The starting design is a 119-residue nanobody modelled against the FKBP-type prolyl isomerase domain of trigger factor from Nitratiruptor sp. All structures and binding effects described here come from computation, and none has been measured. Residues are numbered sequentially along each chain, without an antibody numbering scheme.

The target sequence is: GDLVVIDFKGTLEDGSEIEGGSAQNFELRLGSGQFIPGFEEQVEGMKKGETKTIEVTFPEDYPNKELAGKKANFEVTLHTIKEKEKI

The starting nanobody is: EVQLLESGGGLVQPGGSLRLSCAASGRIEDLWRVAWFRQAPGKERELVSEIRSNGKINYADSVKGRFTISRDNSKNTLYLQMNSLKPEDTAVYYCNALKYRGILLFDYWGQGTLVTVSS

The predicted pose of the binder on its target:
Amino acid sequence: GDLVVIDFKGTLEDGSEIEGGSAQNFELRLGSGQFIPGFEEQVEGMKKGETKTIEVTFPEDYPNKELAGKKANFEVTLHTIKEKEKI
Amino acid sequence: EVQLLESGGGLVQPGGSLRLSCAASGRIEDLWRVAWFRQAPGKERELVSEIRSNGKINYADSVKGRFTISRDNSKNTLYLQMNSLKPEDTAVYYCNALKYRGILLFDYWGQGTLVTVSS
């Protein structure tokens, strides 16, 4: 899949911040499964420079029970789209 | 950070048995998935067996009935008991763990341990 560079910032439905739920200039290979389910699918199709709010749900079997099954909103900015590995 | 260290590989005759161990640096029950993969020369790495955080276990069809995955949470160790070994089981075996940190799933690998099944 494509390699993209994104910013993201996540909050729970009650507006509280999620520890480990934000990053700037994060390199993501789309399709890698590096994010909780639903995240990467909503980043696919975003255009360079686009900011989008996406909603994801933590897996029910997520190890931290306080987060398992909970919905979160993420503000995602896509900075650039890189092609698959170049040397 | 999760560090994984495999042991137990070696040379064994067809029909023999080996038990692989993978020591984890942190609490193994906090991992979303732990698994064994293998890679034979010239082939792609393939999943052998996995345990999810809820205890669900899966095996590749090629090893069902011969291999058993288990874990010991008190020792933070993952095991693979390999029985009735065949030459096609020859591969480097890798311990793998997936851990969530926030919304990110981090993928950790051991260095691998070589299993050779040969007369």

The binder's CDR3 sets Ile103 and Leu104 into a hydrophobic pocket lined by the target's Phe8, Phe26, Phe35, Ile36, Phe39, Phe58 and Phe74. Backbone hydrogen bonds join binder Gly102, Ile103 and Leu105 to target Tyr62, Ile36 and Gln34, respectively, while binder Tyr100 rests against Ile36 and Tyr62. CDR1 and CDR2 meet the target loop around Asp61. There, Trp32 lies against Asp61 and Pro63, Arg52 forms a salt bridge with Asp61, and Ser53 hydrogen-bonds to its backbone. Each trial modifies the best design so far, called the current lead.

Trial 1 combines Trp32Tyr/Ser53His, and the variant is a poorer predicted binder. Both original residues engage the target's Asp61 loop, one with a broad ring and the other with a hydrogen bond. The variant has no reliable modelled placement, and this trial cannot apportion the loss between the replacements. The starting design remains the current lead.

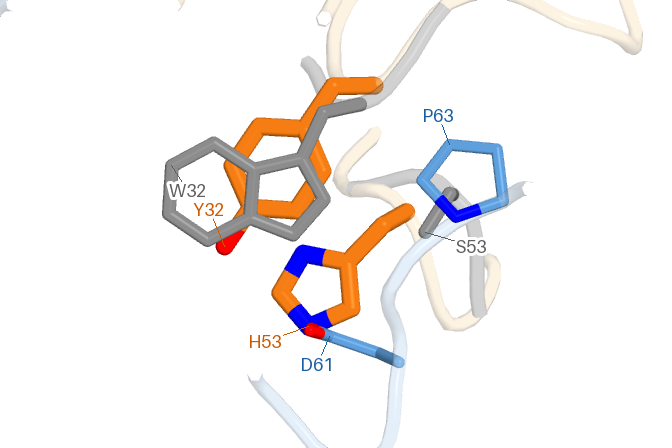
Trp32Tyr/Ser53His near target Asp61 and Pro63, with old side chains gray, new ones orange and target residues blue. The close-ups each come from a single predicted structure, whose polar contacts are dashed; the discussion ignores those that don't recur across predictions.

Trial 2 makes Tyr100Ala in CDR3, and the modelled interface improves greatly. The tyrosine lay against target Ile36 and Tyr62, whereas alanine touches Tyr62 and Pro63. Binder Trp32 gains a hydrogen bond to the Asp61 backbone and Leu105 reaches target Phe35 and Ile36, although Ile103 loses Phe58. Removing the bulky ring may let its neighbors settle closer to the target. This variant becomes the current lead.

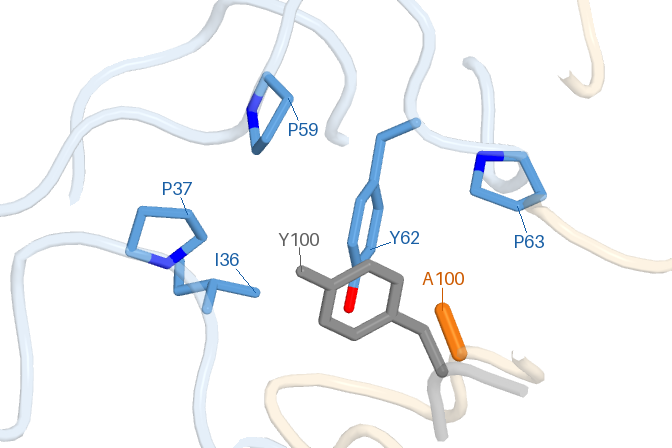
Tyr100Ala beside target Ile36, Pro37, Pro59, Tyr62 and Pro63.

With Leu105Pro, in trial 3, the design is much less likely to bind, by the model. Leucine covers target Gln34, Phe35 and Ile36 and makes a backbone hydrogen bond with Gln34. Proline lacks an amide hydrogen and restricts the backbone, either of which could disturb this arrangement, but no dependable pose emerges to show how. Leucine stays.

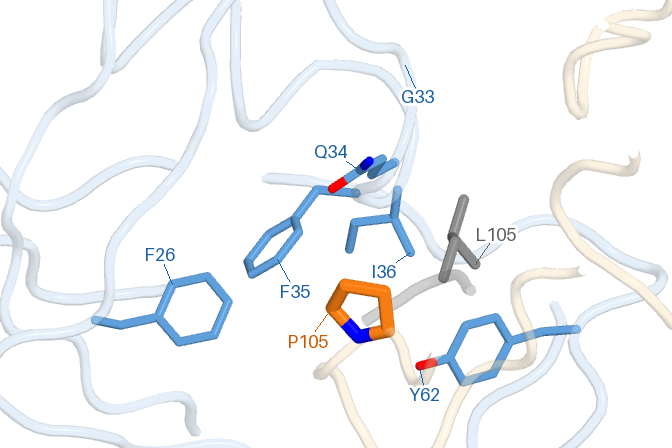
Leu105Pro near target Gly33, Gln34, Phe35 and Ile36.

Trial 4 introduces Ile103Pro, and predicted binding is essentially unchanged. Proline keeps the backbone hydrogen bond to target Ile36 and the contacts with Phe35, Ile36 and Phe74. It trades Phe8, Phe39 and a backbone bond to Gly20 for contacts with Gly21 and Phe58, while binder Leu105 gains target Tyr62. A proline ring is chemically plausible in the pocket of a prolyl isomerase, but the exchange appears even and is not adopted here.

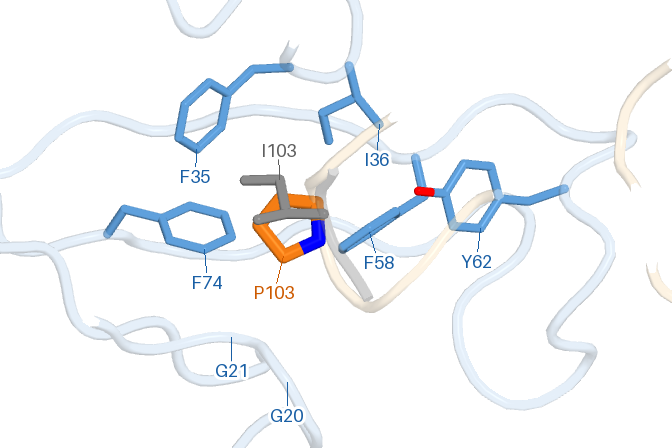
Ile103Pro among target Gly21, Phe35, Ile36, Phe58 and Phe74.

Trial 5 tests Trp32Tyr alone, which is disfavored by the calculation. Tryptophan spans target Pro59, Asp61, Tyr62 and Pro63 and hydrogen-bonds to both the side chain and backbone of Asp61. Tyrosine loses Pro59 and the backbone bond, and binder Leu105 no longer packs against Gln34. The larger indole seems to cover this loop better, and it is retained.

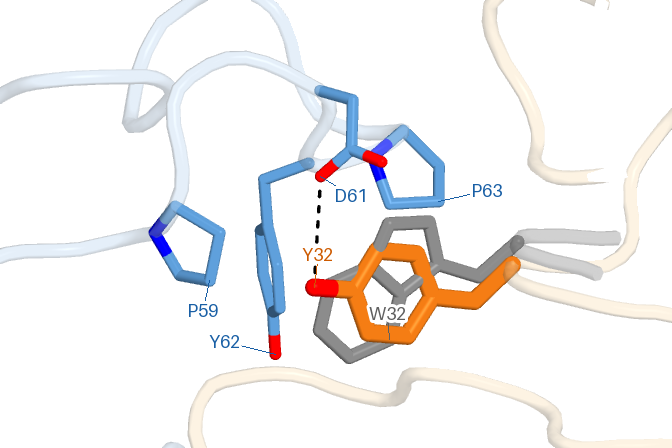
Trp32Tyr against target Pro59, Asp61, Tyr62 and Pro63.

Arg101Leu, in trial 6, leaves the modelled interface about as good as before. Both side chains only graze target Gly20 and Tyr62, which probably explains why exchanging a positive charge for a hydrophobic group matters so little. The current lead keeps arginine.

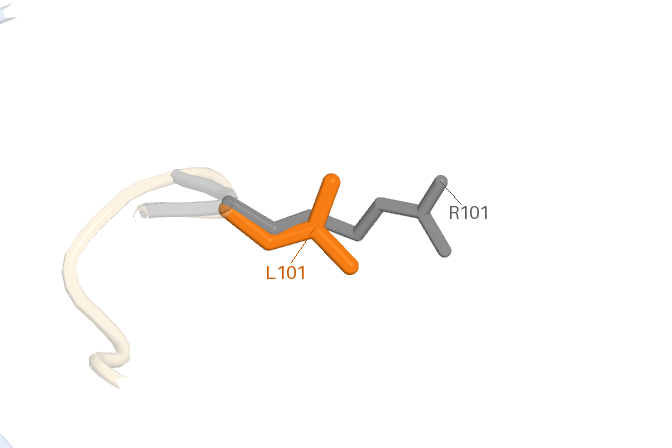
Arg101Leu, with no target residue close enough to be drawn.

Trial 7 makes Gly102Tyr, and the variant is predicted to bind far more weakly. Glycine hydrogen-bonds to target Tyr62 through its backbone, just before CDR3 enters the pocket. With tyrosine, the model cannot settle on a pose. A side chain here may crowd the site or restrict a backbone shape that glycine adopts easily, and the replacement is dropped.

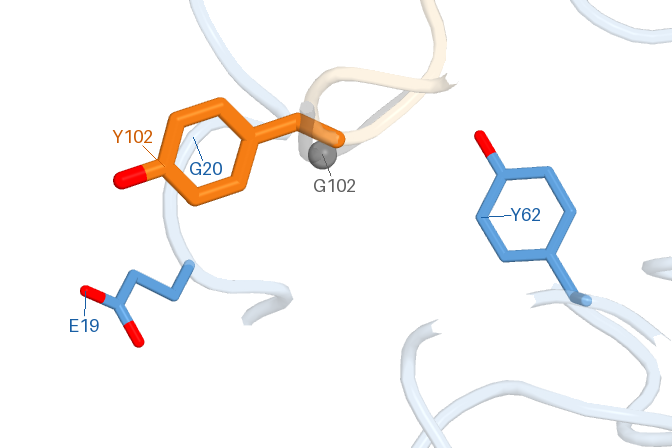
Gly102Tyr near target Glu19, Gly20 and Tyr62.

In trial 8, Ser53His on its own makes no appreciable difference to predicted binding. Histidine gives up serine's hydrogen bond to the target's Asp61 backbone and leans on Pro63 instead. That bond is evidently replaceable, but with nothing gained, serine stays.

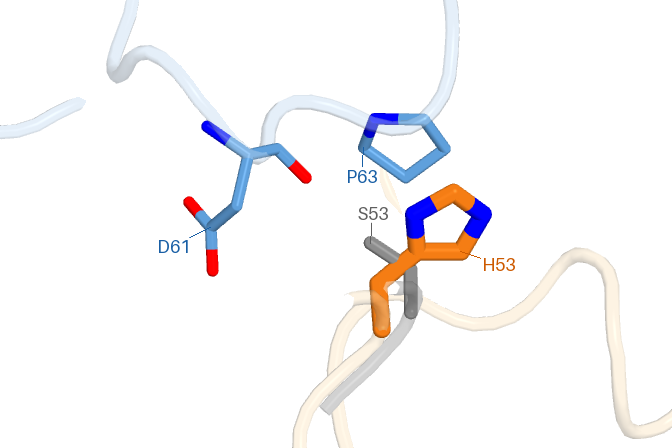
Ser53His beside target Asp61 and Pro63.

Trial 9 tries Gly102Trp, and the modelled interface deteriorates sharply. Where glycine made its backbone bond to target Tyr62, the indole yields no trustworthy placement. The result resembles that of tyrosine and supports the inference that this position accommodates side chains poorly. The current lead stands.

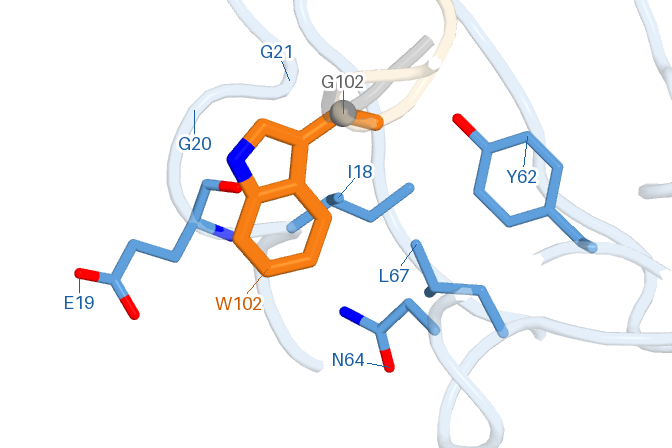
Gly102Trp near target Ile18, Gly20, Tyr62, Asn64 and Leu67.

Trial 10 pairs Arg52Leu/Leu105Phe, giving a much poorer predicted binder. Leucine at 52 cannot form arginine's salt bridge with target Asp61, and phenylalanine at 105 brings a larger, rigid group to where leucine fitted against Gln34, Phe35 and Ile36. The variant has no well-defined pose, and either replacement or both could be responsible. Neither is kept.

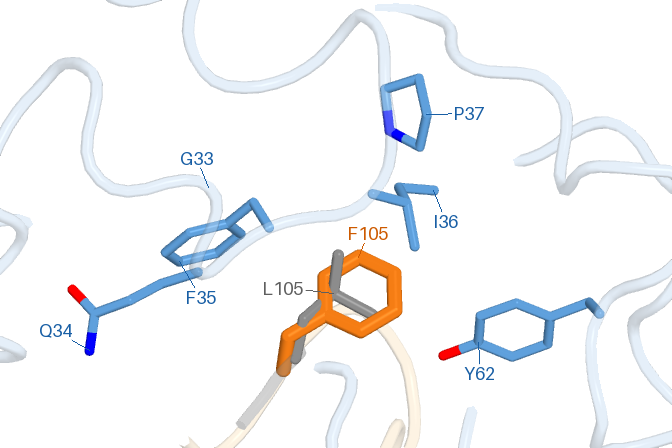
Leu105Phe near target Gln34, Phe35, Ile36 and Tyr62.

Ser53Lys, in trial 11, is strongly disfavored by the calculation. Lysine loses the hydrogen bond to the target's Asp61 backbone and contacts Pro63, just as the tolerated histidine did, so the contacts do not explain the difference. A flexible positive side chain next to binder Arg52 may be costly, but that is conjecture. Serine remains.

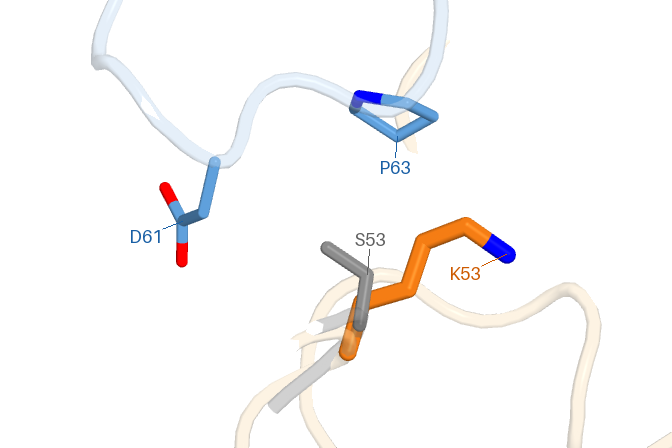
Ser53Lys beside target Asp61 and Pro63.

Trial 12 combines Asp30Tyr/Ile103Pro, and the design is predicted to bind more tightly. In CDR1, aspartate hardly reached target Pro63, whereas tyrosine lies against both Pro63 and Asn64. Proline at 103 makes the same pocket contacts as in trial 4, where it was neutral. The two variants differ only at position 30, which points to the tyrosine, plausibly because aromatic rings stack well on proline. Both replacements enter the current lead.

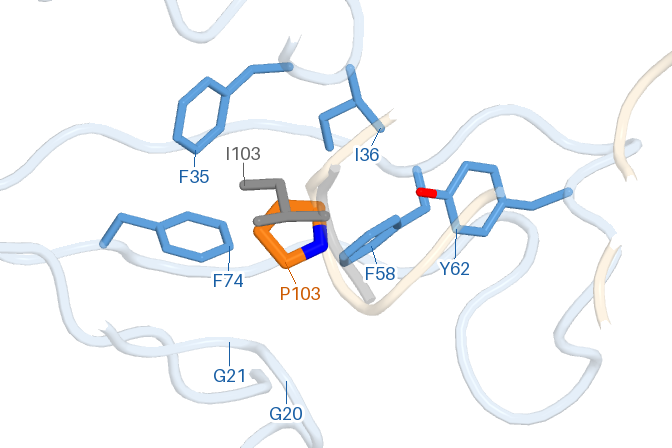
Ile103Pro, one of the paired replacements, among target Gly21, Phe35, Ile36, Phe58 and Phe74.

With Leu31Ile, in trial 13, the nanobody is a better predicted binder. Either residue merely brushes target Pro63, so direct contacts do not account for the gain. The β-branched side chain might help position its CDR1 neighbors, Tyr30 and Trp32. Isoleucine is carried forward.

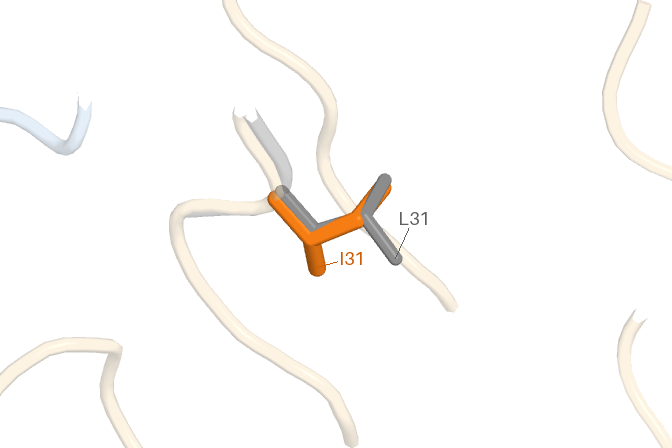
Leu31Ile, with no target residue close enough to be drawn.

Trial 14 makes Leu105Asp, and the variant is far less likely to bind, by the model. In the current lead, leucine contacts target Gln34, Phe35, Ile36 and Tyr62. Aspartate would put a charge against this largely nonpolar patch, and no convincing pose is found. Since proline also fares badly, leucine's hydrophobic reach probably matters along with its backbone bond. It is retained.

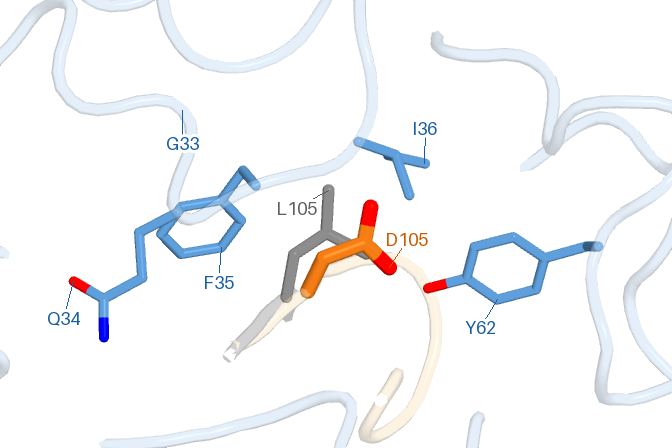
Leu105Asp, laid onto the earlier design's pose, near target Gln34, Phe35, Ile36 and Tyr62.

Tyr30Phe, in trial 15, is neither favored nor disfavored by the calculation. Phenylalanine rests on target Pro63 and Asn64 just as tyrosine does, suggesting that the ring supplies the benefit and the hydroxyl adds little. The current lead keeps tyrosine.

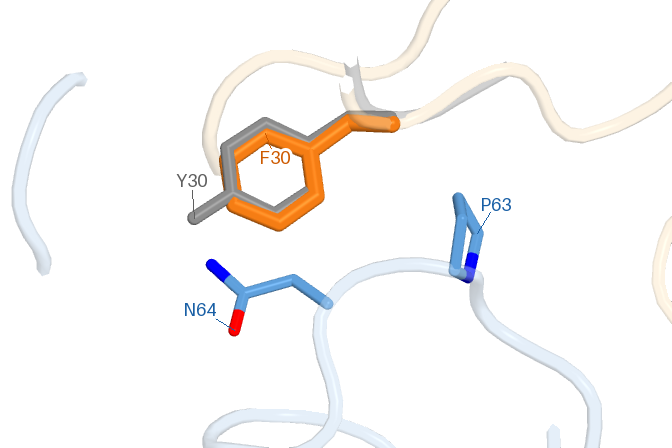
Tyr30Phe against target Pro63 and Asn64.

Trial 16 applies Gly102Tyr to the updated current lead, and the modelled interface deteriorates greatly. This time a pose is obtained, with tyrosine against target Ile18, Tyr62 and Leu67. The backbone bond to Tyr62 disappears, however, and binder Pro103 loses Ile36 and Phe58 packing while Leu104 loses Phe8. Binder Trp32 picks up target Pro37, but the new contacts seem to come at the expense of CDR3's seating in the pocket. Glycine stays.

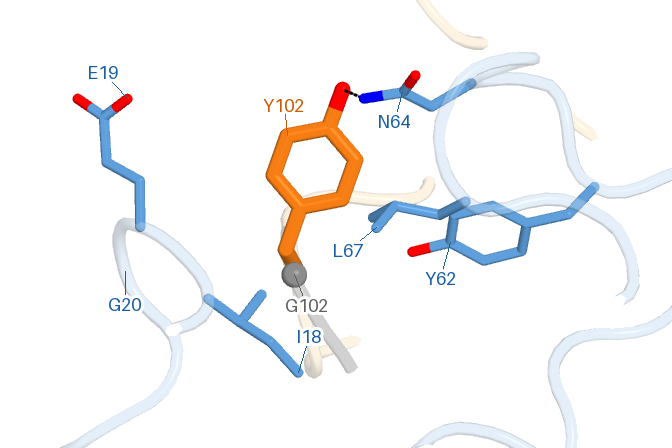
Gly102Tyr among target Ile18, Tyr62, Asn64 and Leu67.

In trial 17, Gly102Asp is predicted to bind more weakly. Aspartate preserves the backbone bond to target Tyr62, adds hydrogen bonds to Tyr62 and Asn64, and touches Leu67. Binder Pro103 exchanges Phe58 for Phe8, and Leu105 loses Tyr62. The penalty is milder than with the aromatic residues, but even this smaller side chain appears to shift the loop despite its added bonds. It is not kept.

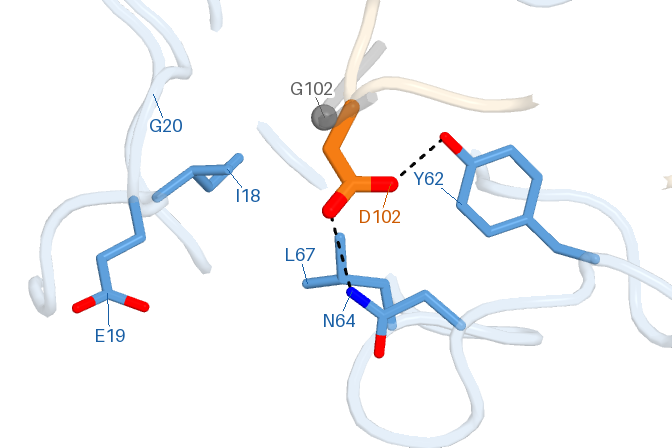
Gly102Asp among target Tyr62, Asn64 and Leu67.

Trial 18 joins Arg52Asn/Leu104Phe, and the pair is heavily disfavored by the calculation. Asparagine loses the salt bridge to target Asp61 and makes no persistent contact in its place. Phenylalanine meets the same target rings as leucine, Phe8, Phe26 and Phe35, but binder Pro103 and Leu105 both stop packing against Ile36. The lost charge pair and a crowded pocket are both plausible causes, and the trial cannot separate them. The current lead is unchanged.

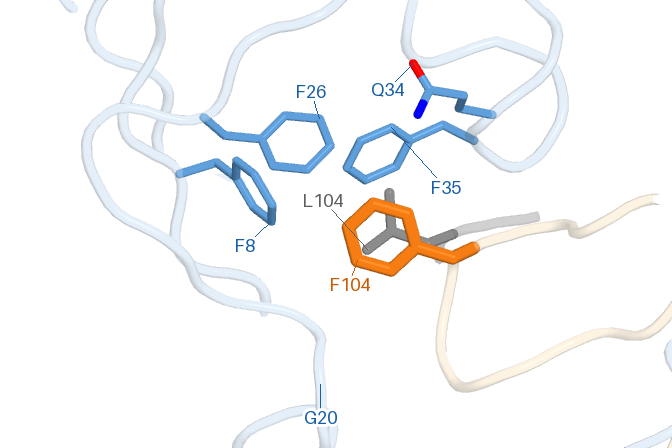
Leu104Phe among target Phe8, Phe26 and Phe35.

Pro103Met, in trial 19, gives a poorer predicted binder. Methionine keeps all of proline's pocket contacts and the backbone bond to target Ile36, and adds Phe8, so the contacts alone do not explain the decline. Its flexible chain may cost more to order than the compact proline or isoleucine. Proline is retained.

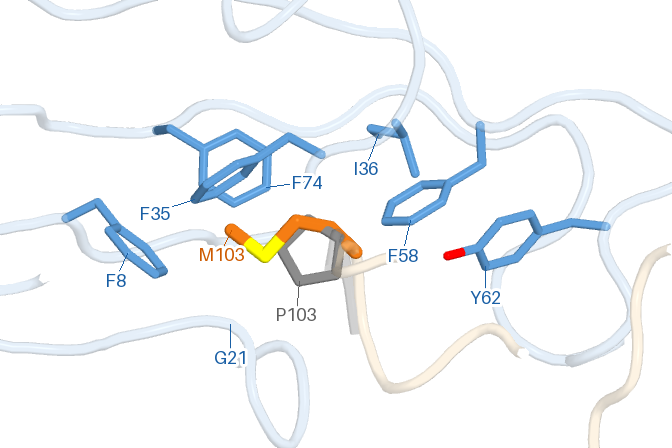
Pro103Met among target Phe8, Phe35, Ile36, Phe58 and Phe74.

The best design overall carries Asp30Tyr/Leu31Ile/Tyr100Ala/Ile103Pro. It is a far better predicted binder than the starting nanobody, and its interface is modelled with confidence.

Its sequence is: EVQLLESGGGLVQPGGSLRLSCAASGRIEYIWRVAWFRQAPGKERELVSEIRSNGKINYADSVKGRFTISRDNSKNTLYLQMNSLKPEDTAVYYCNALKARGPLLFDYWGQGTLVTVSS

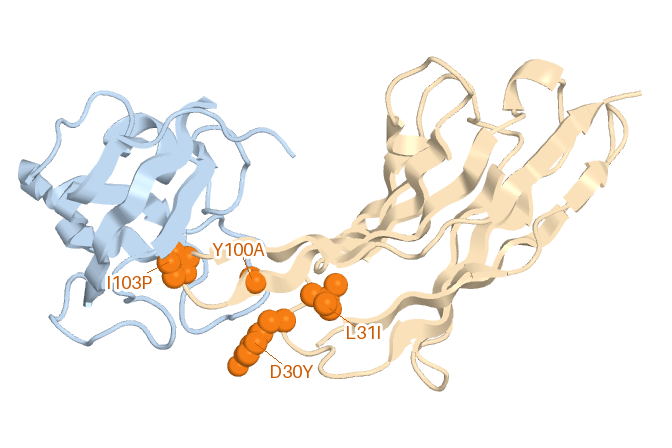
The final complex, with the target pale blue, the binder pale orange and side chains that differ from the start as orange spheres.

In the target's aromatic pocket, the predictions favor a CDR3 that inserts compact hydrophobic residues while forming backbone hydrogen bonds to Gln34, Ile36 and Tyr62. Binder position 103 suits proline or isoleucine, and the best design has leucine at 104 against target Phe8, Phe26 and Phe35. Leucine is preferred at 105, where proline and aspartate should be avoided. The approach to the pocket is best kept small, with alanine at 100 and glycine at 102. Every side chain tried at 102 lowers predicted binding, even when it adds contacts.

Along the target loop from Pro59 to Asn64, the predictions favor aromatic cover, with tryptophan at binder position 32 and tyrosine or phenylalanine at 30, and isoleucine between them. Position 53 accepts serine or histidine, but lysine should be avoided. Keeping the salt bridge from binder Arg52 to target Asp61 is prudent, as is avoiding phenylalanine at 104 and 105, although those changes were tested only in pairs.